Interviewer: The target is a dinitrogenase iron-molybdenum cofactor biosynthesis domain-containing protein from Bacteroidales, possibly just one domain of it: MYRIAIASSNGENVDLHFAQAASFLIYEITKDGVDFIDDRPVVLPEKEHVHNEENMDAVIELLNDCVAVFVLKIGMRSSRQLYARGLKSFEVSYPLHHIFRTLVDNLQRGKIKVL

The starting binder is a nanobody, numbered sequentially along its chain: QVQLVESGGGSVQAGGSLRLSCAASGKTFSLALMGWFRQAPGKEREGVAALLILFDIAYYADSVKGRFTVSLDNAKNTVYLQMNSLKPEDTALYYCAASGNAYSFEKWGDGVDYWGQGTQVTVSA

Predicted starting complex, target first:
Amino acid sequence: MYRIAIASSNGENVDLHFAQAASFLIYEITKDGVDFIDDRPVVLPEKEHVHNEENMDAVIELLNDCVAVFVLKIGMRSSRQLYARGLKSFEVSYPLHHIFRTLVDNLQRGKIKVL
Amino acid sequence: QVQLVESGGGSVQAGGSLRLSCAASGKTFSLALMGWFRQAPGKEREGVAALLILFDIAYYADSVKGRFTVSLDNAKNTVYLQMNSLKPEDTALYYCAASGNAYSFEKWGDGVDYWGQGTQVTVSA
């Protein structure tokens, strides 16, 4: 089993840019299905997300139990910083149920290709 | 660490077909995106096709849609590019590419982590 983070405004689609997500939805993927774990708010100063060391360290710590983040878009510097800390980035716009079915199916088949 | 080795390039007359192969070795489980770029003389390298491995979803440049097909053989860790109805403008050095993150097709060239050495495709009129 493993955990993933999703940038979604509605819990149905991946629809938020990484830098603009006010929170991340955390799910645990098992062979039996998907469990919702938490909605983790990103604590920011009074300005919008900027690519700086302090913001990235906070997000990395926030998601330290996750192996992947699913977002609509992410900047290259941010995605490489996450990847260096063991967190893969996926730029997708799929419905969450499609992501979940794919991940559960891969676990059931013993095929964890990417995660 | 991943190594990519292309093969299958060559010369063919317009209207012909070729299949390129790219064998991946090393920590291939770390890859999210694999595909193909090409570079013609005097031009910038451009994306041709990409496979989002986890979802088995392929993306193509408009110029090759309906003619080229990217696919993956998981057992051999090999990605293929089937090129049909080849045109002289398809003449280029073709590169296999892979990345650990899954980027959108239009920007993944900047996110490629591993490149092959390239295989030449020449299409004569």
């Amino acid at each position: 089993m493993y955990r993933i983070a999703i940038a979604s405004s509605n819990g149905e689609n991946v629809d938020l840019h990484f830098a603009q997500a006010a929170s991340f939805l955390i799910y645990e993927i098992t062979k039996d299905g998907v469990d919702f774990i938490d909605d983790r708010p990103v604590v920011l100063p009074e300005k919008e997300h900027v690519h700086n060391e302090e913001n990235m360290d906070a997000v990395i710590e926030l998601l330290n139990d996750c192996v992947a983040v699913f977002v609509l878009k992410i900047g290259m510097r941010s995605s490489r910083q996450l990847y260096a800390r063991g967190l893969k980035s996926f730029e997708v716009s799929y419905p969450l149920h499609h992501i979940f079915r794919t991940l559960v199916d891969n676990l059931q088949r013993g095929k964890i290709k990417v995660l | 660490q991943v190594q990519l080795v292309e093969s299958g390039g060559g010369s063919v007359q317009a209207g012909g077909s070729l299949r390129l192969s790219c064998a991946a070795s090393g920590k291939t489980f770390s890859l999210a995106l694999m595909g193909w770029f090409r570079q013609a003389p005097g031009k910038e390298r451009e994306g041709v096709a990409a496979l989002l491995i986890l979802f088995d979803i392929a993306y193509y440049a408009d110029s090759v849609k309906g003619r080229f097909t990217v696919s993956l053989d998981n057992a051999k860790n090999t990605v293929y590019l089937q090129m049909n109805s080849l045109k002289p403008e398809d003449t280029a050095l073709y590169y296999c590419a892979a990345s650990g993150n899954a980027y959108s097709f239009e920007k993944w060239g900047d996110g490629v982590d591993y490149w092959g050495q390239g295989t030449q495709v020449t299409v004569s009129a």

Where do they meet?

Designer: The nanobody's CDR3 runs along the target's Lys88 to Glu91 strand and the helix bearing Met76, Ser79, Arg80 and Tyr83. CDR2 covers a largely hydrophobic patch around target Phe70, Phe90 and Tyr94, and CDR1 lies near target Lys88. Every structure, gain, loss or neutral effect here is a computational estimate, with nothing measured. Each variant is compared with the parent, the best design so far.

Interviewer: What happens with F29E, L31M and N101H?

Designer: Binder Phe29 and Leu31 graze target Lys88 and Val114, while Asn101 contacts target Tyr83 and hydrogen-bonds to the Ser89 backbone. The variant is predicted to bind far worse. His101 keeps that bond, but binder Asp110 loses its backbone bond to target Arg80. No single substitution can be blamed.

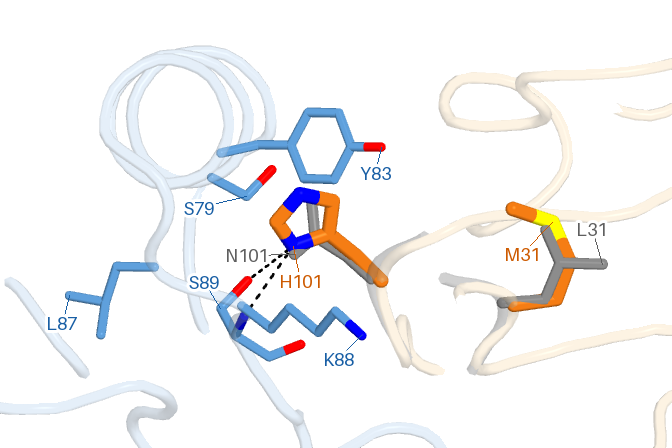
N101H and L31M near target Tyr83, Lys88 and Ser89, with old side chains gray, new ones orange and target residues blue. Here and below, any dashes link polar atoms that lie close in one sampled model; the discussion ignores those that don't recur across predictions.

Interviewer: And L31G, L52K and L54H?

Designer: Binder Leu31 is peripheral, Leu52 and Leu54 rest against target Phe90, and Leu54 also reaches Thr102, Leu103 and Val114. Predicted affinity decreases sharply, and no reliable binding orientation emerges. Polar side chains probably suit this greasy patch poorly.

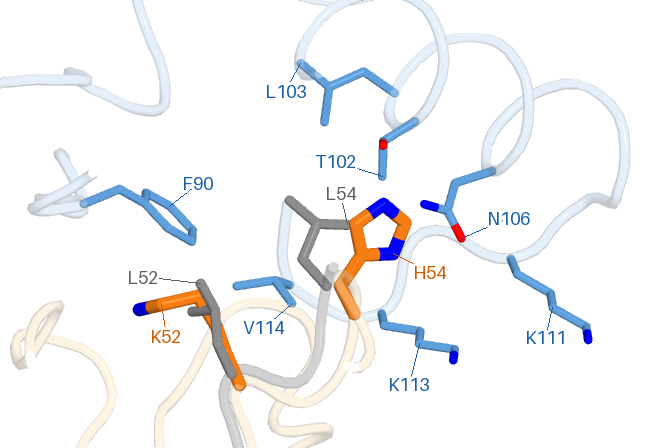
L54H and L52K, laid onto the parent's pose, near target Phe90, Leu103 and Val114.

Interviewer: What about F55N?

Designer: Binder Phe55 sits among target Phe70, Tyr94, Ile99 and Thr102. The modelled interaction gets weaker. Asn55 only brushes Tyr94 and Thr102, presumably being too small and polar to fill the pocket.

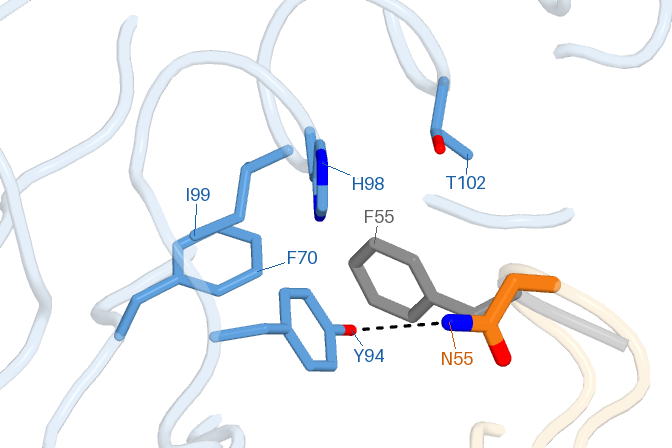
F55N among target Phe70, Tyr94, Ile99 and Thr102.

Interviewer: How does K107F fare?

Designer: Binder Lys107 forms a salt bridge with target Glu91, hydrogen-bonds to the Ile74 backbone and leans on Met76. The predicted effect is strongly negative. Phe107 only grazes Met76, and losing both polar links likely explains the drop.

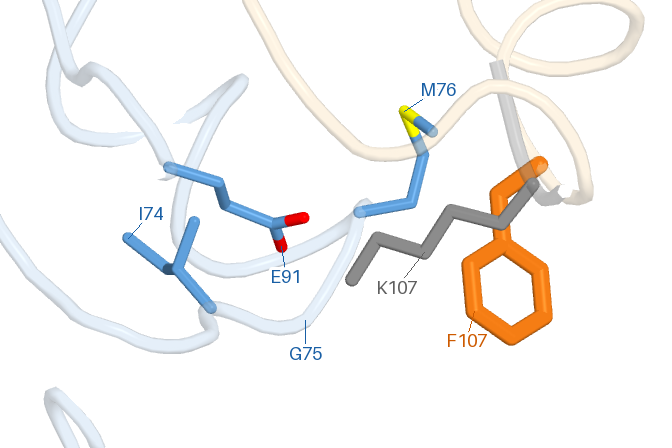
K107F beside target Ile74, Met76 and Glu91.

Interviewer: What do L54F and I57L do?

Designer: Binder Leu54 spans target Phe90, Thr102, Leu103 and Val114, and Ile57 touches target Tyr94. This pair underperforms in silico. Leu57 retains Tyr94, while Phe54 trades Thr102 and Leu103 for Lys113 and Leu115. The ring may fit poorly against that helix, though neither substitution is isolated.

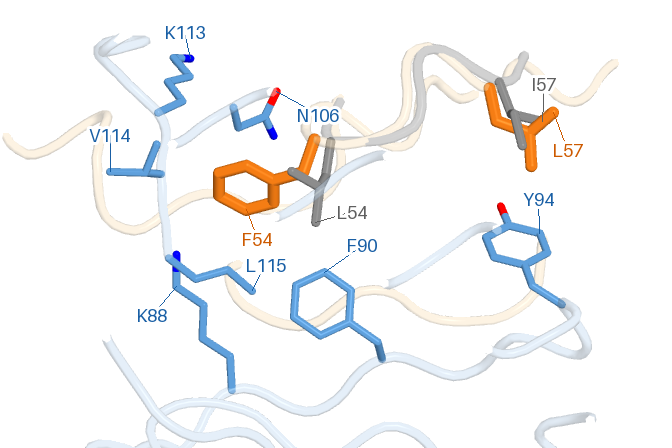
L54F and I57L near target Phe90, Tyr94, Lys113 and Leu115.

Interviewer: And L31I alone?

Designer: Binder Leu31 lightly touches target Lys88 and Val114. The variant is predicted to bind better and becomes the parent. Ile31 makes the same faint contacts, so they don't explain the gain.

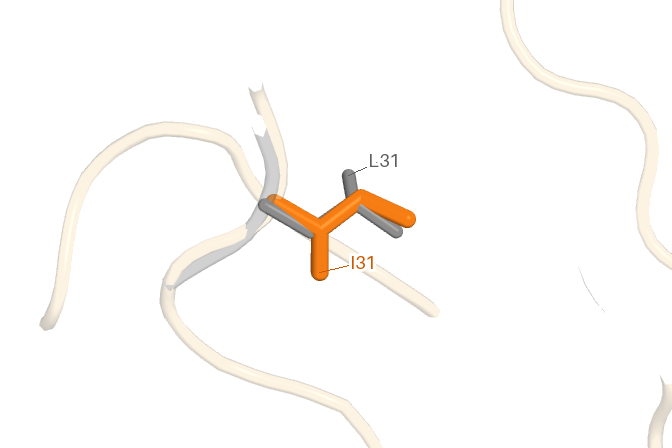
L31I, with no target residue close enough to be drawn.

Interviewer: What about I31W, L54V and N101W?

Designer: Binder Ile31 is at the edge, Leu54 now meets target Phe90, Leu103, Asn106, Val114 and Leu115, and Asn101 meets target Tyr83 and Ser89. The modelled interaction gets much weaker, with no dependable placement of the binder. Two bulky rings could crowd the interface while valine underfills its site.

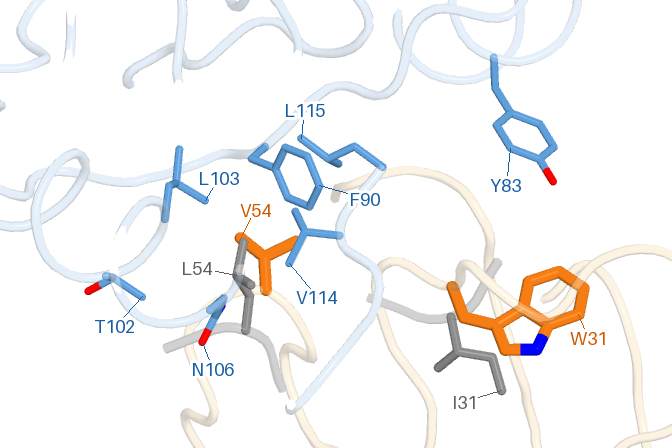
L54V and I31W with target Tyr83, Phe90, Leu103 and Val114.

Interviewer: And L52W with D110Y?

Designer: Binder Leu52 lies against target Phe90 and Tyr94, and the Asp110 backbone bonds to target Arg80. Predicted affinity decreases greatly. The complex is too uncertain to read contacts from, though tryptophan may be too large for leucine's space.

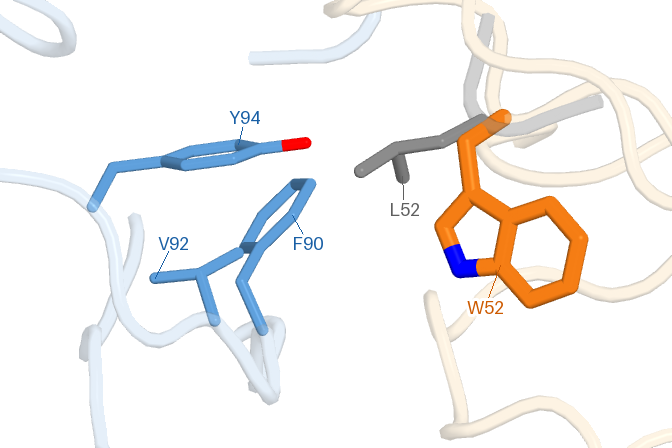
L52W beside target Phe90, Val92 and Tyr94.

Interviewer: How about S30A and Y103N?

Designer: In this parent, the binder's Ser30 backbone bonds to target Tyr83. Binder Tyr103 covers target Met76 and hydrogen-bonds to Ser79. The variant underperforms badly in silico and settles into no trustworthy pose. Losing the ring is a plausible cause, but S30A may contribute.

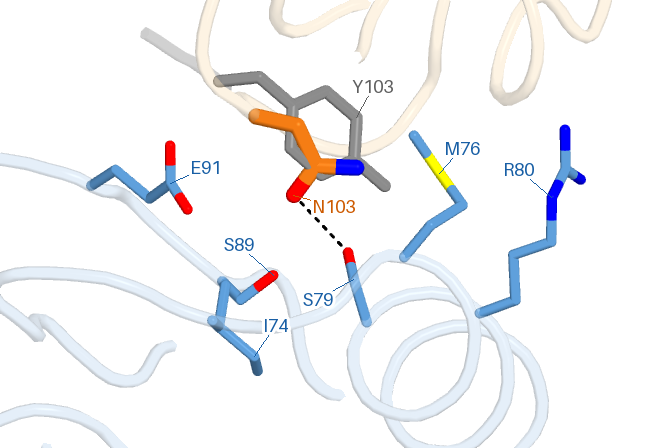
Y103N near target Met76, Ser79 and Glu91.

Interviewer: What comes of S30D and G100L?

Designer: Binder Ser30 has that backbone bond, and Gly100 just skims target Tyr83 and Lys88. The predicted effect is positive, and both substitutions carry forward. Asp30 hydrogen-bonds to Tyr83, both new side chains press against its ring, and both backbones bond to Lys88. Enclosing Tyr83 probably helps, though the credit can't be divided.

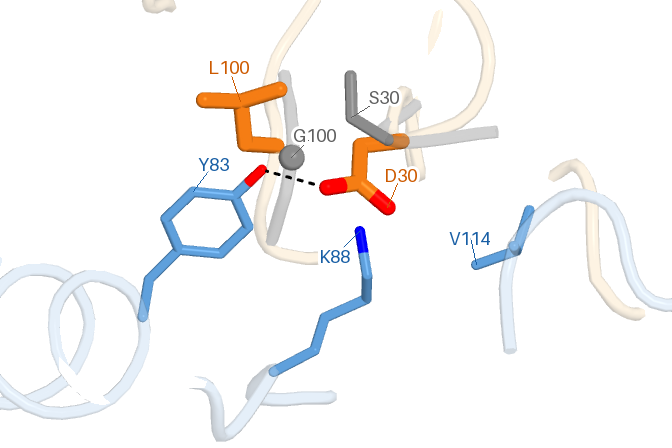
S30D and G100L around target Tyr83 and Lys88.

Interviewer: And F55W, Y59N and G111W?

Designer: Binder Phe55 occupies its pocket, Tyr59 hydrogen-bonds to target Tyr94, and Gly111 grazes target Met76 and Arg80. The variant is predicted to bind much worse. Trp55 keeps the pocket contacts, but Asn59 loses steady contact. Trp111 lands on target Ile74, Gly75 and Met76, perhaps displacing binder Tyr103, which leaves Met76.

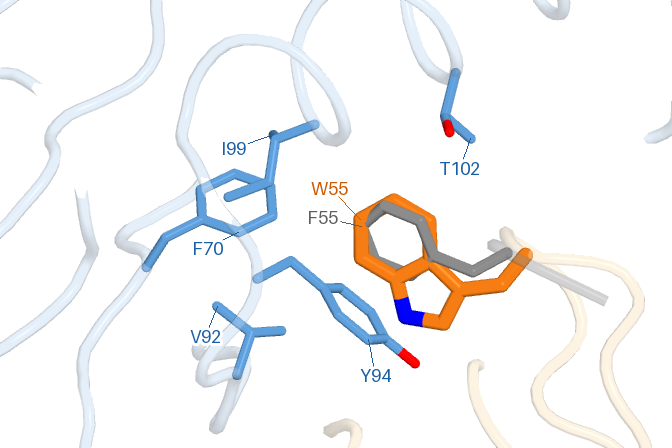
F55W among target Phe70, Tyr94, Ile99 and Thr102.

Interviewer: What does D30I do?

Designer: Binder Asp30 touches and hydrogen-bonds to target Tyr83, with a backbone bond to Lys88. Predicted affinity decreases steeply. Ile30 keeps only the backbone bond, suggesting that the Tyr83 interaction matters in this parent.

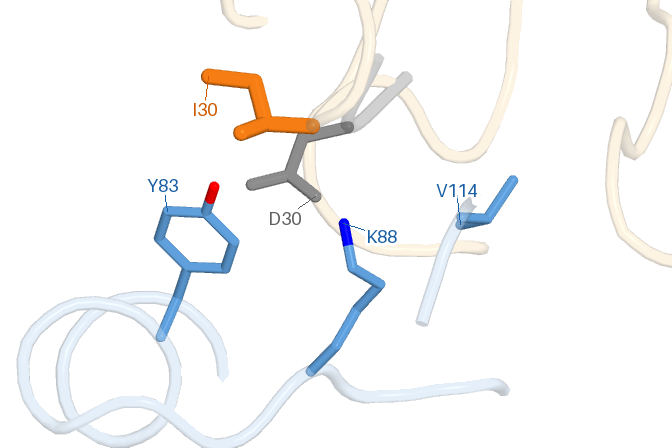
D30I near target Tyr83 and Lys88.

Interviewer: And Y103R?

Designer: Binder Tyr103 contacts target Met76, Ser79 and Glu91. The modelled interaction gets far weaker. Arg103 forms a salt bridge with Glu91 and bonds to the target's Ile74 backbone, but binder Lys107 loses its own Ile74 bond and sits near the like-charged target Lys73. Arginine seems to compete with Lys107 while abandoning tyrosine's role.

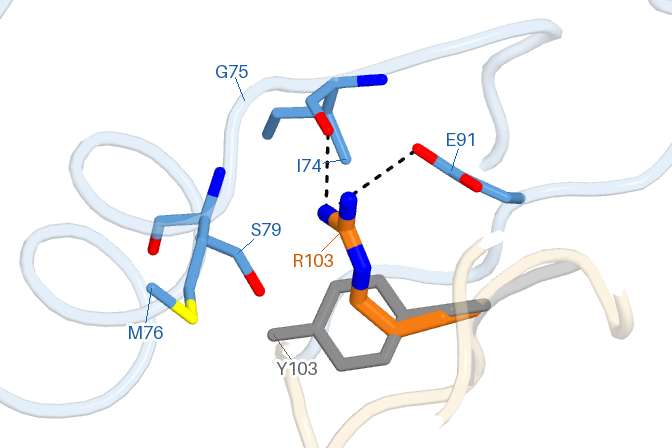
Y103R near target Ile74, Met76, Ser79 and Glu91.

Interviewer: What about F29H, D30I and N101S?

Designer: Binder Phe29 skims target Lys113 and Val114, Asp30 holds target Tyr83, and Asn101 nestles against target Ser79, Tyr83 and Ser89. The predicted effect is heavily negative. His29 stays marginal, Ile30 again loses Tyr83, and Ser101 keeps only the bond to the Ser89 backbone. D30I causes a large drop alone, so the others' share is unclear.

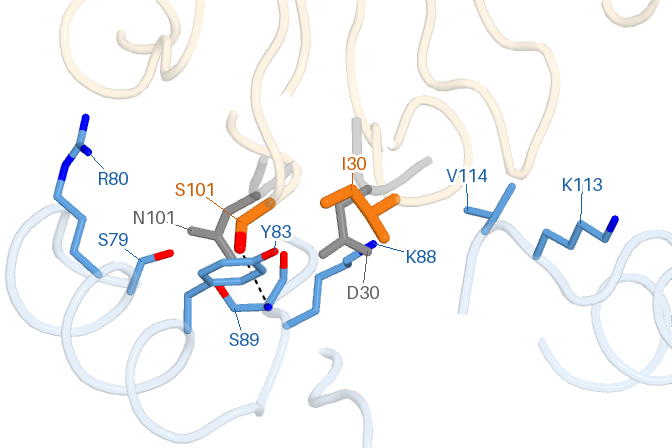
N101S and D30I near target Ser79, Tyr83, Lys88 and Ser89.

Interviewer: How does A32L fare?

Designer: Binder Ala32 now makes only glancing contact with target Phe90 and Val114. The variant underperforms in silico. Leu32 reaches target Lys88 and Phe90, but binder Asp30 loses its Lys88 bond and Leu54 leaves target Phe70. The added bulk may push neighbors out of place.

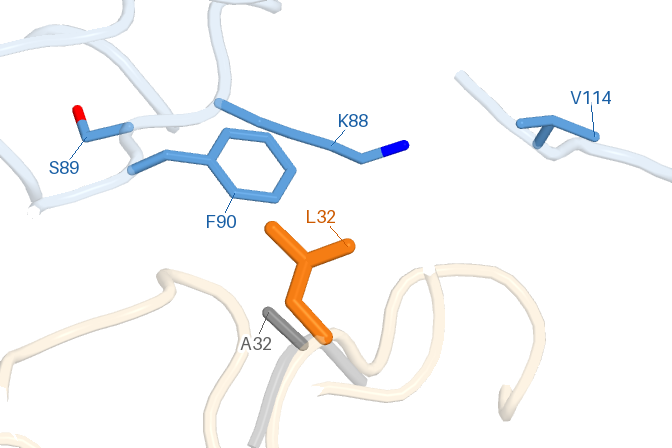
A32L beside target Lys88, Phe90 and Val114.

Interviewer: And N101E?

Designer: Binder Asn101 fits against target Ser79, Tyr83 and Ser89. The variant is predicted to bind far worse. Glu101 gains hydrogen bonds to both serines, while binder Tyr103 loses contact with target Glu91. The contacts don't clearly explain the drop, though partly burying a charge could be costly.

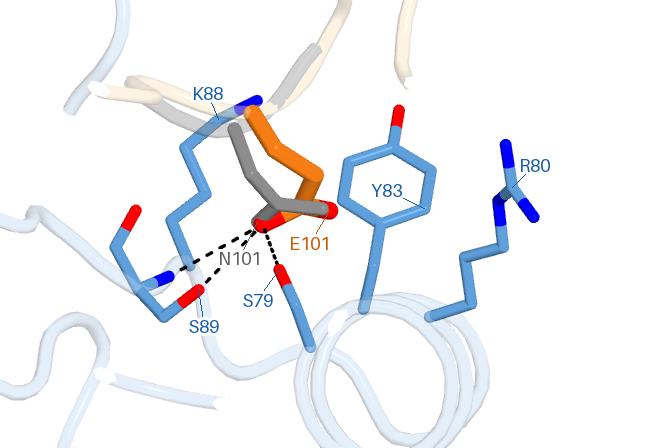
N101E among target Ser79, Tyr83 and Ser89.

Interviewer: What happens with L33M, I57Q and S99H?

Designer: Binder Leu33 and Ser99 have no consistent target contact, and Ile57 touches target Tyr94. Predicted affinity increases, making this the parent. Met33 remains out of contact, His99 reaches target Met76, and binder Ser104 gains a hydrogen bond to target Glu91. Those gains may outweigh Gln57's lighter touch on Tyr94 and the loss of binder Tyr59's bond to it, but no substitution is isolated.

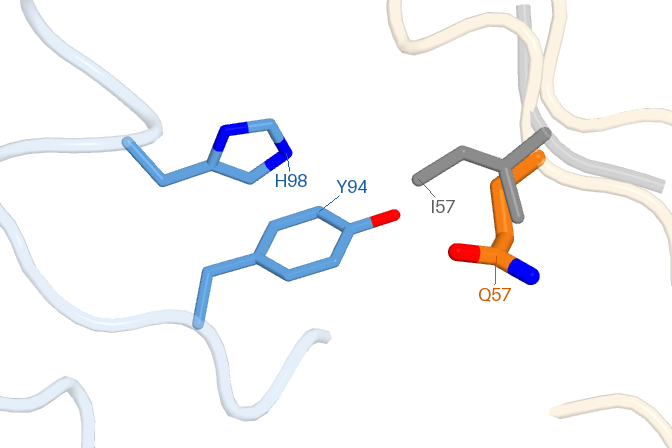
I57Q near target Tyr94 and His98.

Interviewer: And A102P?

Designer: Binder Ala102 pairs backbone to backbone with target Ser89 and Glu91, and touches Phe90. The modelled interaction gets much weaker. Pro102 contacts Lys88 and Phe90, but the backbone bonds disappear. Proline lacks an amide hydrogen and restricts the backbone, which likely breaks the pairing.

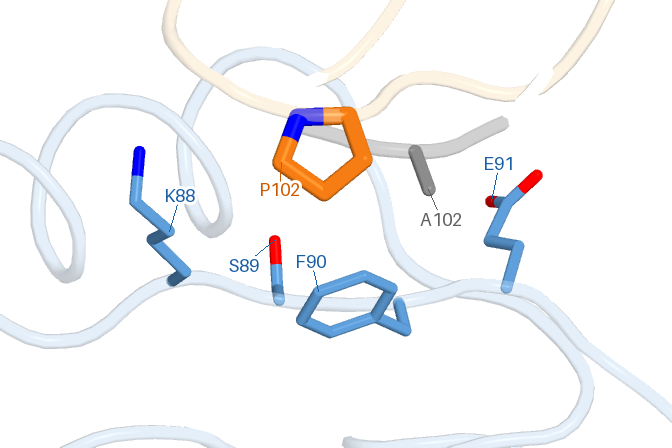
A102P against target Lys88, Ser89, Phe90 and Glu91.

Interviewer: Which design comes out best overall?

Designer: The one carrying S30D, L31I, L33M, I57Q, S99H and G100L, which is predicted to bind far better than the start, with a confidently modelled interface: QVQLVESGGGSVQAGGSLRLSCAASGKTFDIAMMGWFRQAPGKEREGVAALLILFDQAYYADSVKGRFTVSLDNAKNTVYLQMNSLKPEDTALYYCAAHLNAYSFEKWGDGVDYWGQGTQVTVSA

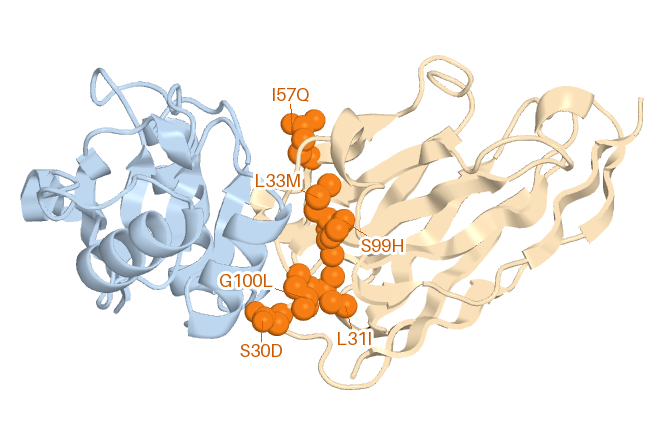
The final complex, with the target pale blue, the binder pale orange and side chains that differ from the start as orange spheres.

Interviewer: So what does this target want from a binder?

Designer: The predictions favor a CDR3 whose backbone pairs with the target strand at Ala102, flanked by a neutral Asn101 and an aromatic Tyr103, with Lys107 answering target Glu91. They favor Asp30 and Leu100 around target Tyr83, isoleucine at binder position 31 and a small residue at 32. Over the target's hydrophobic patch, they favor Phe55 and, less certainly, leucines at 52 and 54.

They argue against proline at 102, glutamate at 101, arginine at 103, removing the charge at 107 and putting small polar residues in Phe55's pocket. Extra bulk or hydrogen bonds appear to offer little when they disturb existing contacts.